# Changes to a helical minibinder against an archaeal flavodoxin-like protein

The target was a flavodoxin-like domain-containing protein from Archaea, possibly represented here by a single domain. The site lay across several surface loops and the adjoining parts of strands and a helix.

Target sequence: MVKVLIVYESVSLSQVTASVAETIRGVLLEKGVEVDSFPVADAGNARVDDYDCLLVGAPTMAFRASQGIMKFLNSLPIEGFSGKLAAAFDTQSKFRLSGNAAKGIEGKLKSLGFTIVAPPLIAYIEGAGKGQWRLKDGEHEKSEKWAQDVTVALLK

Starting minibinder, 66 residues in two helices: NEDDEREYRFLERVLRMLDRIHARIERRYGRGDVSPEERAFLKDELPDITEFQKFIEDVMEEIKKR

Backbone model:
Amino acid sequence: MVKVLIVYESVSLSQVTASVAETIRGVLLEKGVEVDSFPVADAGNARVDDYDCLLVGAPTMAFRASQGIMKFLNSLPIEGFSGKLAAAFDTQSKFRLSGNAAKGIEGKLKSLGFTIVAPPLIAYIEGAGKGQWRLKDGEHEKSEKWAQDVTVALLK
Amino acid sequence: NEDDEREYRFLERVLRMLDRIHARIERRYGRGDVSPEERAFLKDELPDITEFQKFIEDVMEEIKKR
């Protein structure tokens, strides 16, 4: 059975980024894939070596992934995951100078030896009033489609 | 904690940079010599940068609550 680990950033967008992670988890589970999902603060509860695929997600903050996600990835052995699969996802605003955390994550995953199974998922967010944030219309379905594509790649 | 403080200070620097960018966009948008095409582009940029500034502020507030 294919086993997937999802690690995602747990800062102020953790509700939105966590909802993307849960959407991905739901699609993978529906296809018979075993999935564990943790915010990055709890990623120490998982051994990355025990999984066939690592999915890493973070909000794009100031042109990059948060320090938490990068610290997690930097703790892993360089070239340590040959033969294992990975992909990146992010949540980001439409402001075009906000950056792209998923590309930075993908680059690090490659340096760790992972084979990238899908292009990064970019999920756009919008303000929902009173300090709340949500996915823009269509982005939930985009996340589902991306997870389906990941599943196809995993089960080949 | 130390990682939270470092992230907060980084985001403060980002927010100061975004404030400067926002002011530049507003000044440009208000100029009489801006083409209709550039004015339309700047009109779209203003709400987008405002939303991103609010996002960064919300992240900073959450870090402060820790």
């Amino acid at each position: 059975m294919v086993k997937v680990l999802i690690v995602y950033e747990s800062v102020s967008l953790s509700q939105v980024t966590a909802s993307v992670a849960e959407t991905i988890r739901g699609v993978l589970l529906e296809k018979g894939v075993e999935v564990d999902s943790f915010p990055v603060a709890d990623a120490g509860n998982a051994r990355v070596d025990d999984y066939d695929c690592l999915l890493v997600g973070a909000p794009t903050m100031a042109f990059r992934a948060s320090q938490g996600i990068m610290k997690f990835l930097n703790s892993l052995p360089i070239e340590g995951f040959s033969g294992k699969l990975a992909a990146a996802f992010d949540t980001q605003s439409k402001f075009r100078l906000s950056g792209n955390a998923a590309k930075g994550i993908e680059g690090k995953l490659k340096s760790l030896g992972f084979t990238i199974v899908a292009p990064p998922l970019i999920a756009y967010i919008e303000g929902a009033g009173k300090g709340q944030w949500r996915l823009k219309d269509g982005e939930h379905e985009k996340s589902e489609k991306w997870a389906q594509d990941v599943t196809v790649a995993l089960l080949k | 904690n130390e990682d939270d403080e470092r992230e907060y200070r980084f985001l403060e620097r980002v927010l100061r940079m975004l404030d400067r960018i926002h002011a530049r966009i507003e000044r440009r948008y208000g100029r009489g010599d801006v083409s209709p095409e550039e004015r339309a582009f700047l009109k779209d940029e203003l709400p987008d940068i405002t939303e991103f500034q609010k996002f960064i502020e919300d992240v900073m507030e959450e870090i402060k609550k820790r």

All structures and effects on binding described here came from computation, not experiment. Each mutant was made from, and compared with, the best binder so far, called the current lead. The starting design had no reliably modelled position on the target.

## The two binder helices

Val14→Glu + Glu62→Gln was predicted to weaken binding. Neither this mutant nor the starting design could be placed with confidence, so no contacts explained the difference.

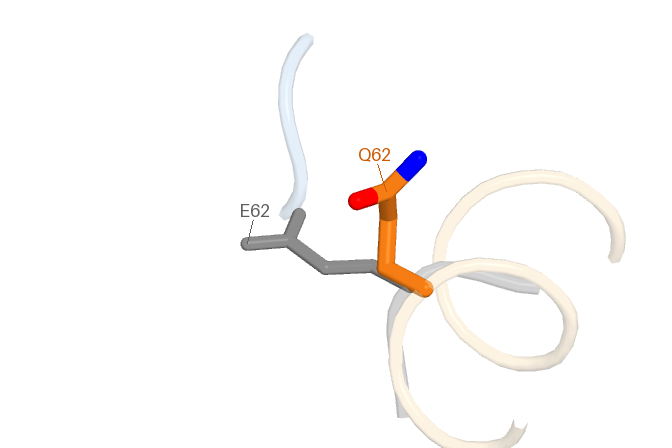
Binder Glu62→Gln, with the old binder laid onto the new pose and no target residue near enough to draw (in close-ups, old side chains are gray, new ones orange and target residues blue). Throughout, dashed lines are the polar contacts of just the one model drawn; only those that persist from model to model count as bonds in the text.

Glu7→Asp + Phe10→Tyr, both in helix 1, was predicted to strengthen binding greatly and became the current lead. A well-defined complex emerged. Binder Asp7 lay against target Met61, Ser66 and Gln67 and hydrogen-bonded to the Gln67 backbone. Binder Tyr10 rested on target Ala62 and Arg64 and hydrogen-bonded to the Ala62 backbone. A shorter acid and an added hydroxyl may have suited these exposed backbone groups, although their contributions could not be separated.

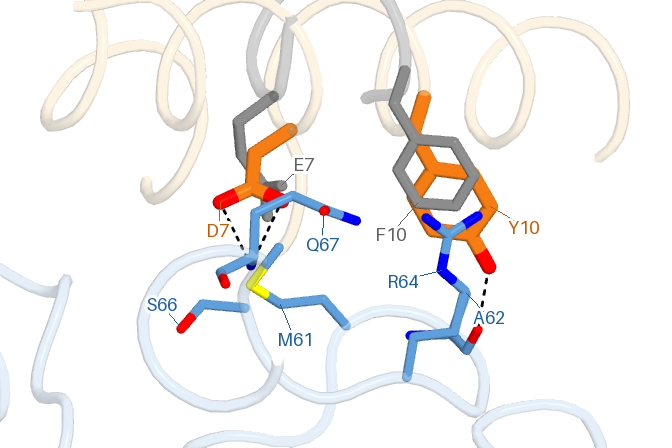
Binder Glu7→Asp + Phe10→Tyr beside target Met61, Ala62, Arg64, Ser66 and Gln67.

## The face of helix 2

The Glu51→Lys + Val59→Thr mutant was predicted to bind far worse, and its placement became uncertain. Binder Glu51 had hydrogen-bonded to the backbone of target Gly127 and leaned on Trp133, while binder Val59 had touched target Val11. Lysine cannot accept a hydrogen bond as a carboxylate does, and threonine made a nonpolar contact site more polar. Either could have mattered.

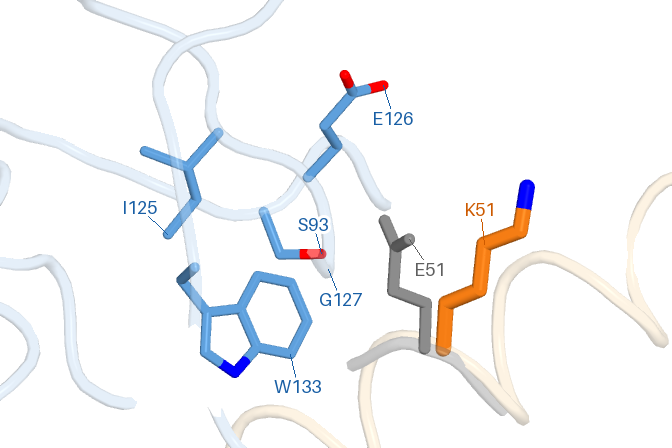
Binder Glu51→Lys near target Glu126, Gly127 and Trp133.

Phe52→His was also predicted to weaken binding greatly, leaving no dependable model of the complex. Binder Phe52 had nestled among target Ala62, Ser93, Phe95 and Ser98. The smaller, more polar imidazole was probably a poor substitute for a hydrophobic ring there.

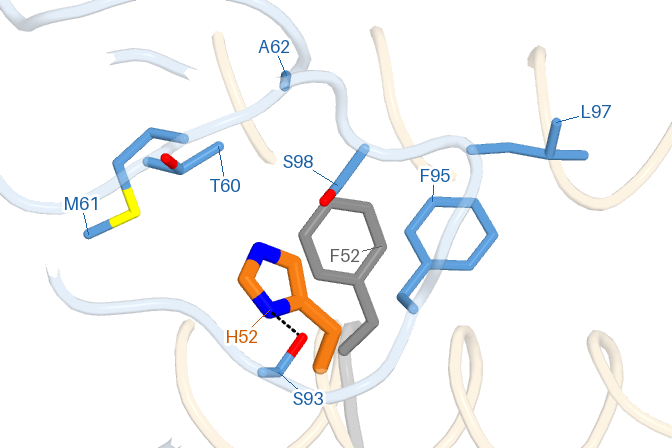
Binder Phe52→His among target Ala62, Ser93, Phe95 and Ser98.

Val59→Ile was predicted to strengthen binding and was carried forward. Isoleucine kept valine's contact with target Val11 and also reached Met61, suggesting that its extra carbon filled spare nonpolar space. Nearby, binder Phe55 gained contact with target Ser93.

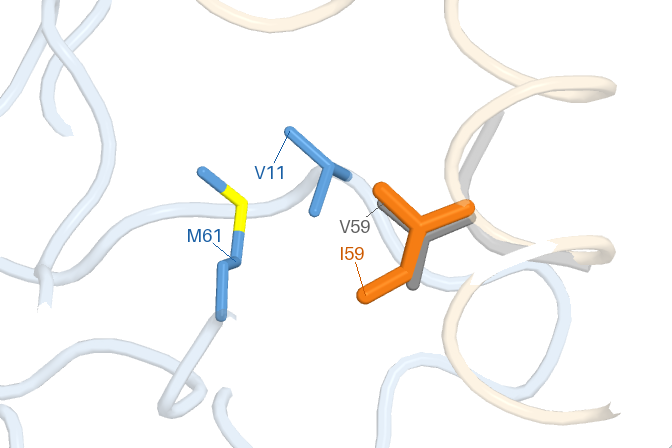
Binder Val59→Ile beside target Val11 and Met61.

Glu51→Lys + Asp58→Tyr was predicted to bind much worse, with no reliable placement. In the current lead, binder Glu51 contacted target Glu126, Trp133 and the Gly127 backbone, and binder Asp58 hydrogen-bonded to Trp133. Both acids were removed at once. The recurrence of Lys51 in a poor mutant cast suspicion on it, despite the nearby target acid, but it was never tested alone.

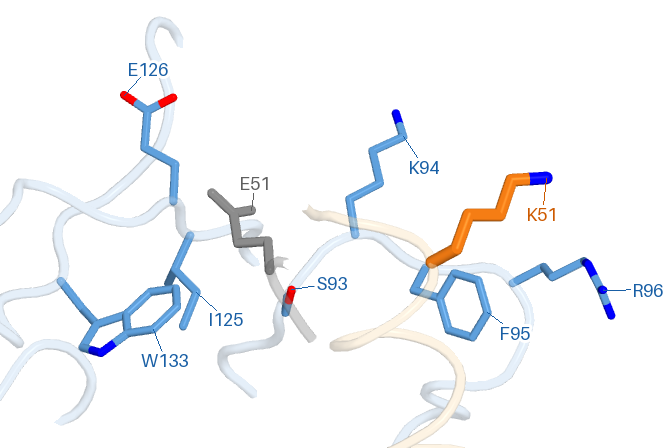
Binder Glu51→Lys, with the mutant laid onto the earlier design's pose, near target Ile125, Glu126 and Trp133.

## The target's Lys71 and Phe95–Arg96 surfaces

For Asp3→Asn + Phe41→Asp, predicted binding was far weaker. Binder Asn3 still touched target Gln67 but lacked the salt bridge that Asp3 had made with Lys71. Binder Phe41 had only grazed target Arg96, and aspartate made no lasting contact. Elsewhere, binder Asp7 gained a salt bridge with target Arg64, while binder Glu51 and Phe55 lost contact with target Glu126 and Ser93, respectively. The missing Lys71 bridge was a plausible, unisolated cause.

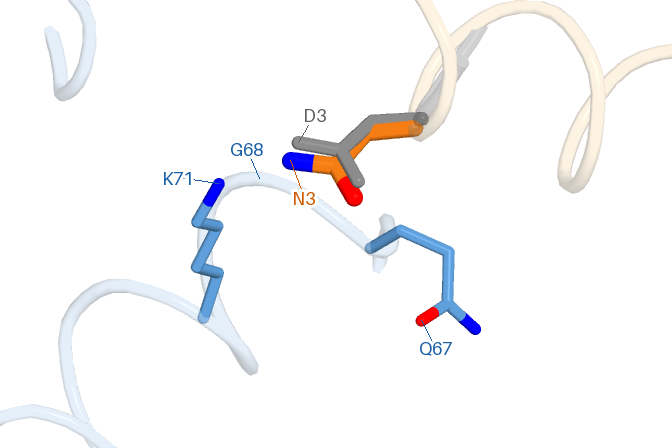
Binder Asp3→Asn near target Gln67, Gly68 and Lys71.

Phe52→His, now made in the lead containing Ile59, was again predicted to weaken binding greatly. This time the complex could be modelled. Histidine stayed against target Phe95 and Ser98 and hydrogen-bonded to Ser93, but no longer met Ala62. Binder Leu18 and Asp48 gained contact with target Phe95, and binder Phe55 left target Ser93. The new hydrogen bond apparently did not repay the loss of hydrophobic packing.

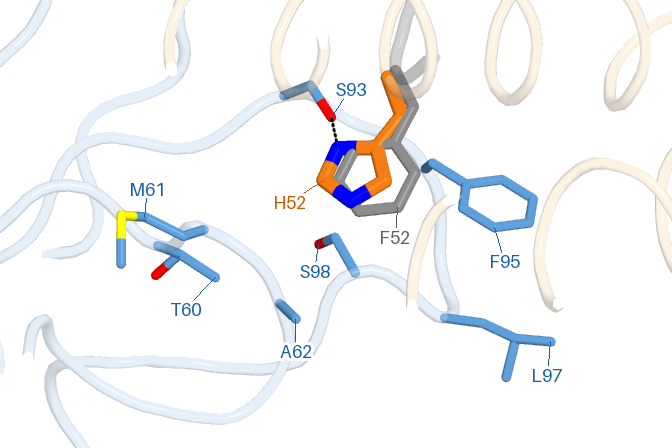
Binder Phe52→His with target Ala62, Ser93, Phe95 and Ser98.

Glu45→Asp was predicted to bind far worse. Binder Glu45 had both lain against target Arg96 and formed a salt bridge with it, whereas aspartate kept only the bridge. Binder Asp48 gained contact with target Phe95, and binder Glu62 lost target Leu13. Glutamate's additional methylene seemed useful, although these modest shifts did not fully explain so large an effect.

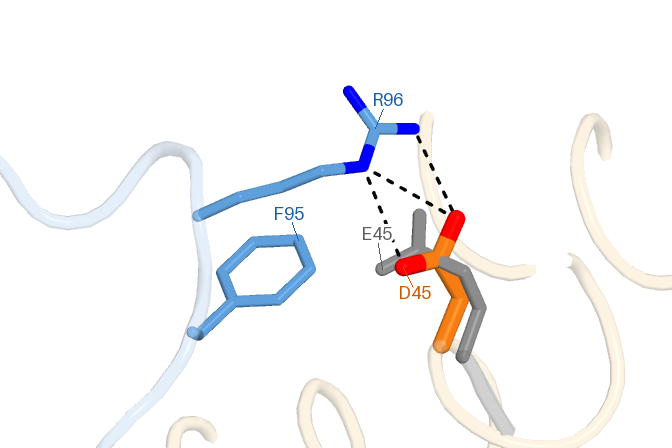
Binder Glu45→Asp beside target Phe95 and Arg96.

## The central strands and flanking loops

Phe55→Tyr was predicted to strengthen binding and became the current lead. The ring stayed against target Ser93, Ile125 and Trp133, added contacts with Leu13 and Gln92, and the residue now hydrogen-bonded to the backbones of Thr60 and Thr91. Its hydroxyl probably satisfied polar groups that phenylalanine could not. Binder Asp48 and Ile59 gained target Phe95 and Leu13, respectively, while binder Phe52 lost target Ala62 and binder Glu62 lost target Leu13.

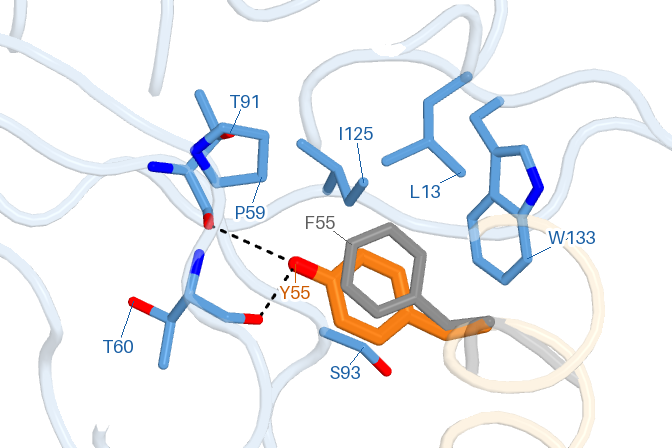
Binder Phe55→Tyr among target Leu13, Thr60, Thr91, Ser93, Ile125 and Trp133.

Tyr10→Thr + Val34→Ile was predicted to weaken binding sharply. Binder Thr10 only brushed target Ala62, losing tyrosine's backbone hydrogen bond and its contact with Arg64. Binder Tyr55 also lost its hold on target Thr91 and Gln92. Position 34, in the binder's connecting loop, had no steady target contact in either form, making the shortened side chain at position 10 the likelier cause.

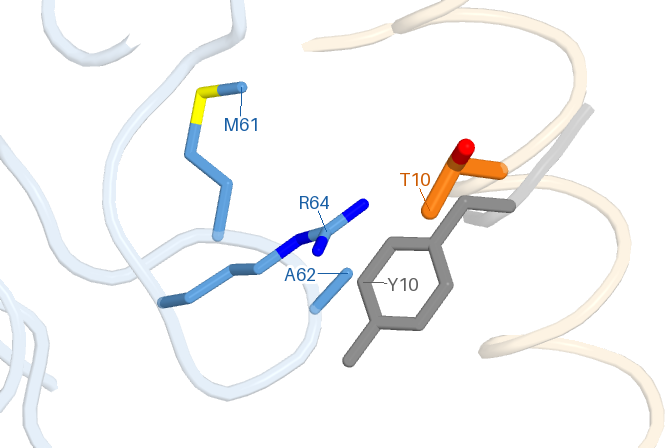
Binder Tyr10→Thr near target Met61, Ala62 and Arg64.

The Glu45→Gln + Glu62→Val mutant was predicted to bind much worse. Binder Gln45 lost the salt bridge to target Arg96 and scarcely reached it. Binder Val62 retained contact with target Val11 and Ser12 and added Leu13, but binder Tyr55 lost target Leu13, Thr91 and Gln92. Together with the aspartate mutant, this suggested that position 45 needed both length and charge, although a cost from Val62 could not be excluded.

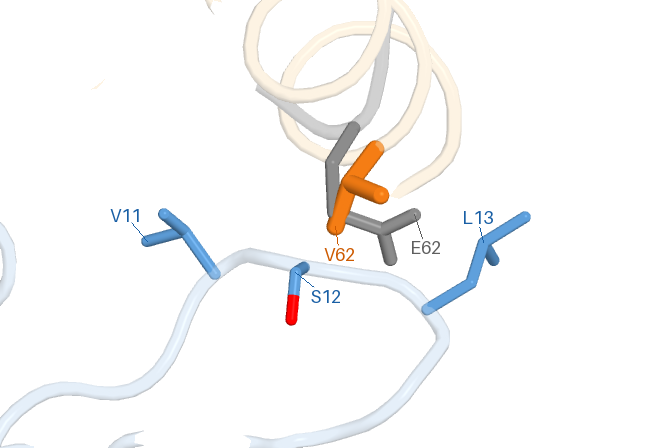
Binder Glu62→Val beside target Val11, Ser12 and Leu13.

Tyr55→Gln + Ile56→Trp was predicted to weaken binding greatly, and the binder could no longer be placed reliably. Glutamine removed the ring that had combined broad packing with backbone hydrogen bonds. Tryptophan added bulk where binder Ile56 had just skimmed target Ala62. Lost packing, crowding or both could have been responsible.

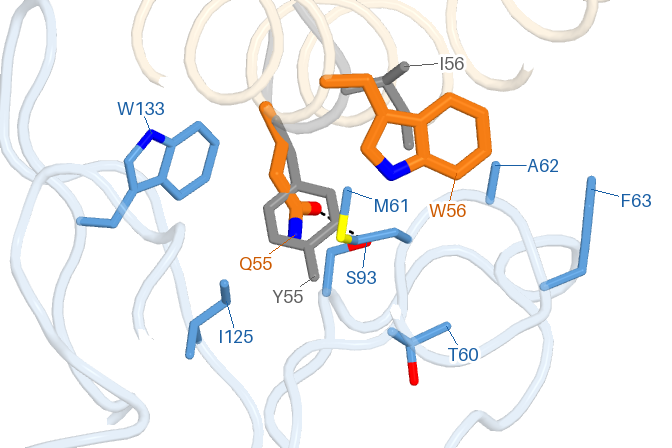
Binder Tyr55→Gln + Ile56→Trp near target Thr60, Ala62, Ser93, Ile125 and Trp133.

## The binder's C terminus and the first half of helix 2

Arg66→Pro left predicted binding essentially unchanged, and the current lead was retained. The binder's last residue lost its salt bridge with target Glu9, and proline made no persistent contact. An ion pair at a probably mobile chain end apparently contributed little.

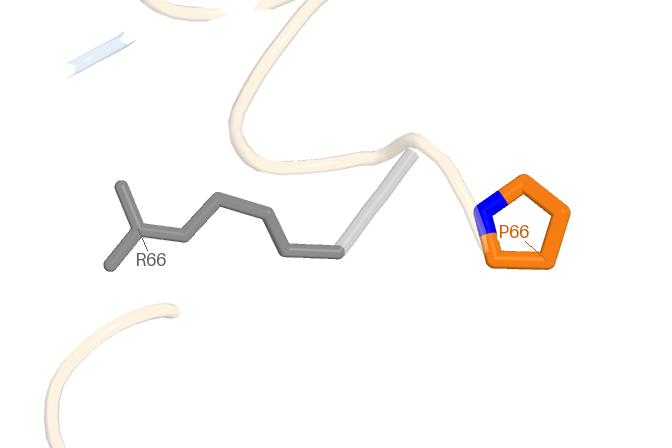
Binder Arg66→Pro, with the old binder laid onto the new pose and no target residue near enough to draw.

Phe41→Gln was predicted to bind about as well as the current lead and was not adopted. The faint contact with target Arg96 disappeared. Binder Phe52 gained target Ser93 and Leu97, while binder Tyr55 lost target Gln92. The ring at position 41 thus seemed dispensable, which pointed toward Asn3 in the earlier paired mutant without clearing the charged Asp41.

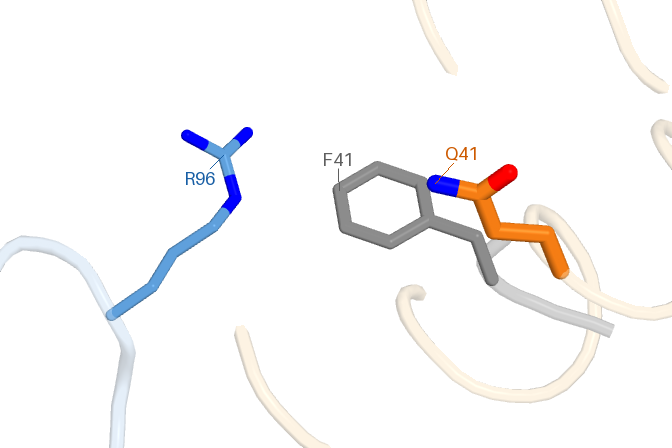
Binder Phe41→Gln near target Arg96.

Asp48→Met was predicted to weaken binding greatly. Both side chains touched target Phe95, so the local contacts did not explain the result. Binder Phe52 gained target Ala62 and Ser93, but binder Tyr55 lost its Thr91 hydrogen bond and Gln92 contact on the target. The longer side chain may have shifted how helix 2 sat.

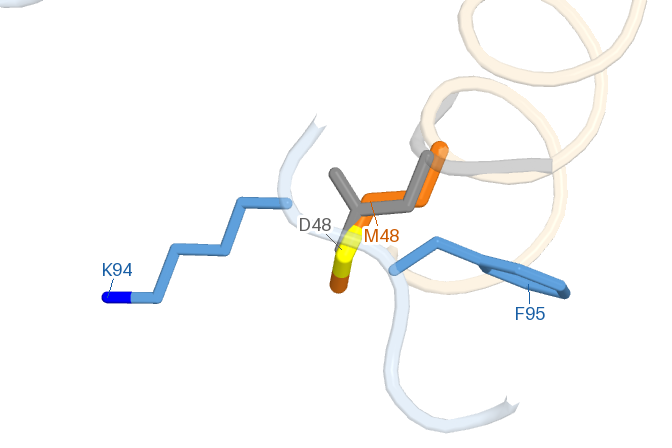
Binder Asp48→Met beside target Lys94 and Phe95.

## The complete interface

The best design carried Glu7→Asp + Phe10→Tyr + Phe55→Tyr + Val59→Ile. It was predicted to bind far better than the starting design, through a confidently modelled interface.

Final sequence: NEDDERDYRYLERVLRMLDRIHARIERRYGRGDVSPEERAFLKDELPDITEFQKYIEDIMEEIKKR

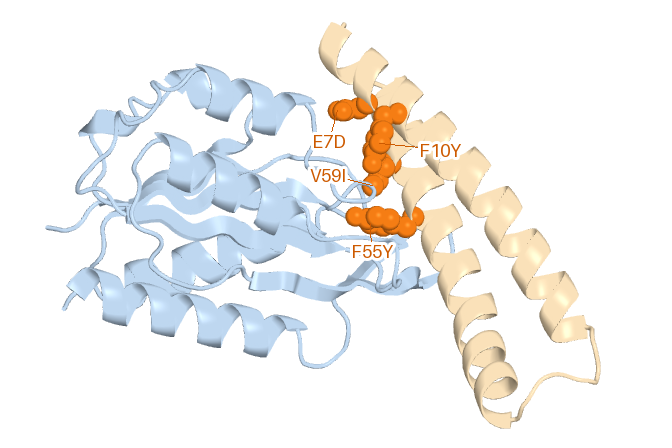
The final complex, with the target pale blue, the binder pale orange and side chains differing from the start shown as orange spheres.

The predictions favored a hydrophobic centre on binder helix 2: phenylalanine at 52 against target Phe95, isoleucine at 59 against target Val11, Leu13 and Met61, and tyrosine at 55, which packed against target Ile125 and Trp133 while bonding to the Thr60 and Thr91 backbones. On helix 1, they favored binder Asp7 and Tyr10 as a pair, engaging the backbones of target Gln67 and Ala62.

Around this centre, the predictions favored glutamate at binder position 45 for target Arg96 and aspartate over methionine at 48. Less certainly, because the evidence came from paired changes, they favored keeping binder Asp3 for target Lys71, Glu51 for the target Gly127 backbone and Asp58 for target Trp133. Binder positions 41 and 66 tolerated glutamine and proline, respectively. By these predictions, the changes to avoid were a polar ring at binder position 52, a shorter acid at 45 and, probably, neutralizing or reversing the interface acids or removing either interface tyrosine ring.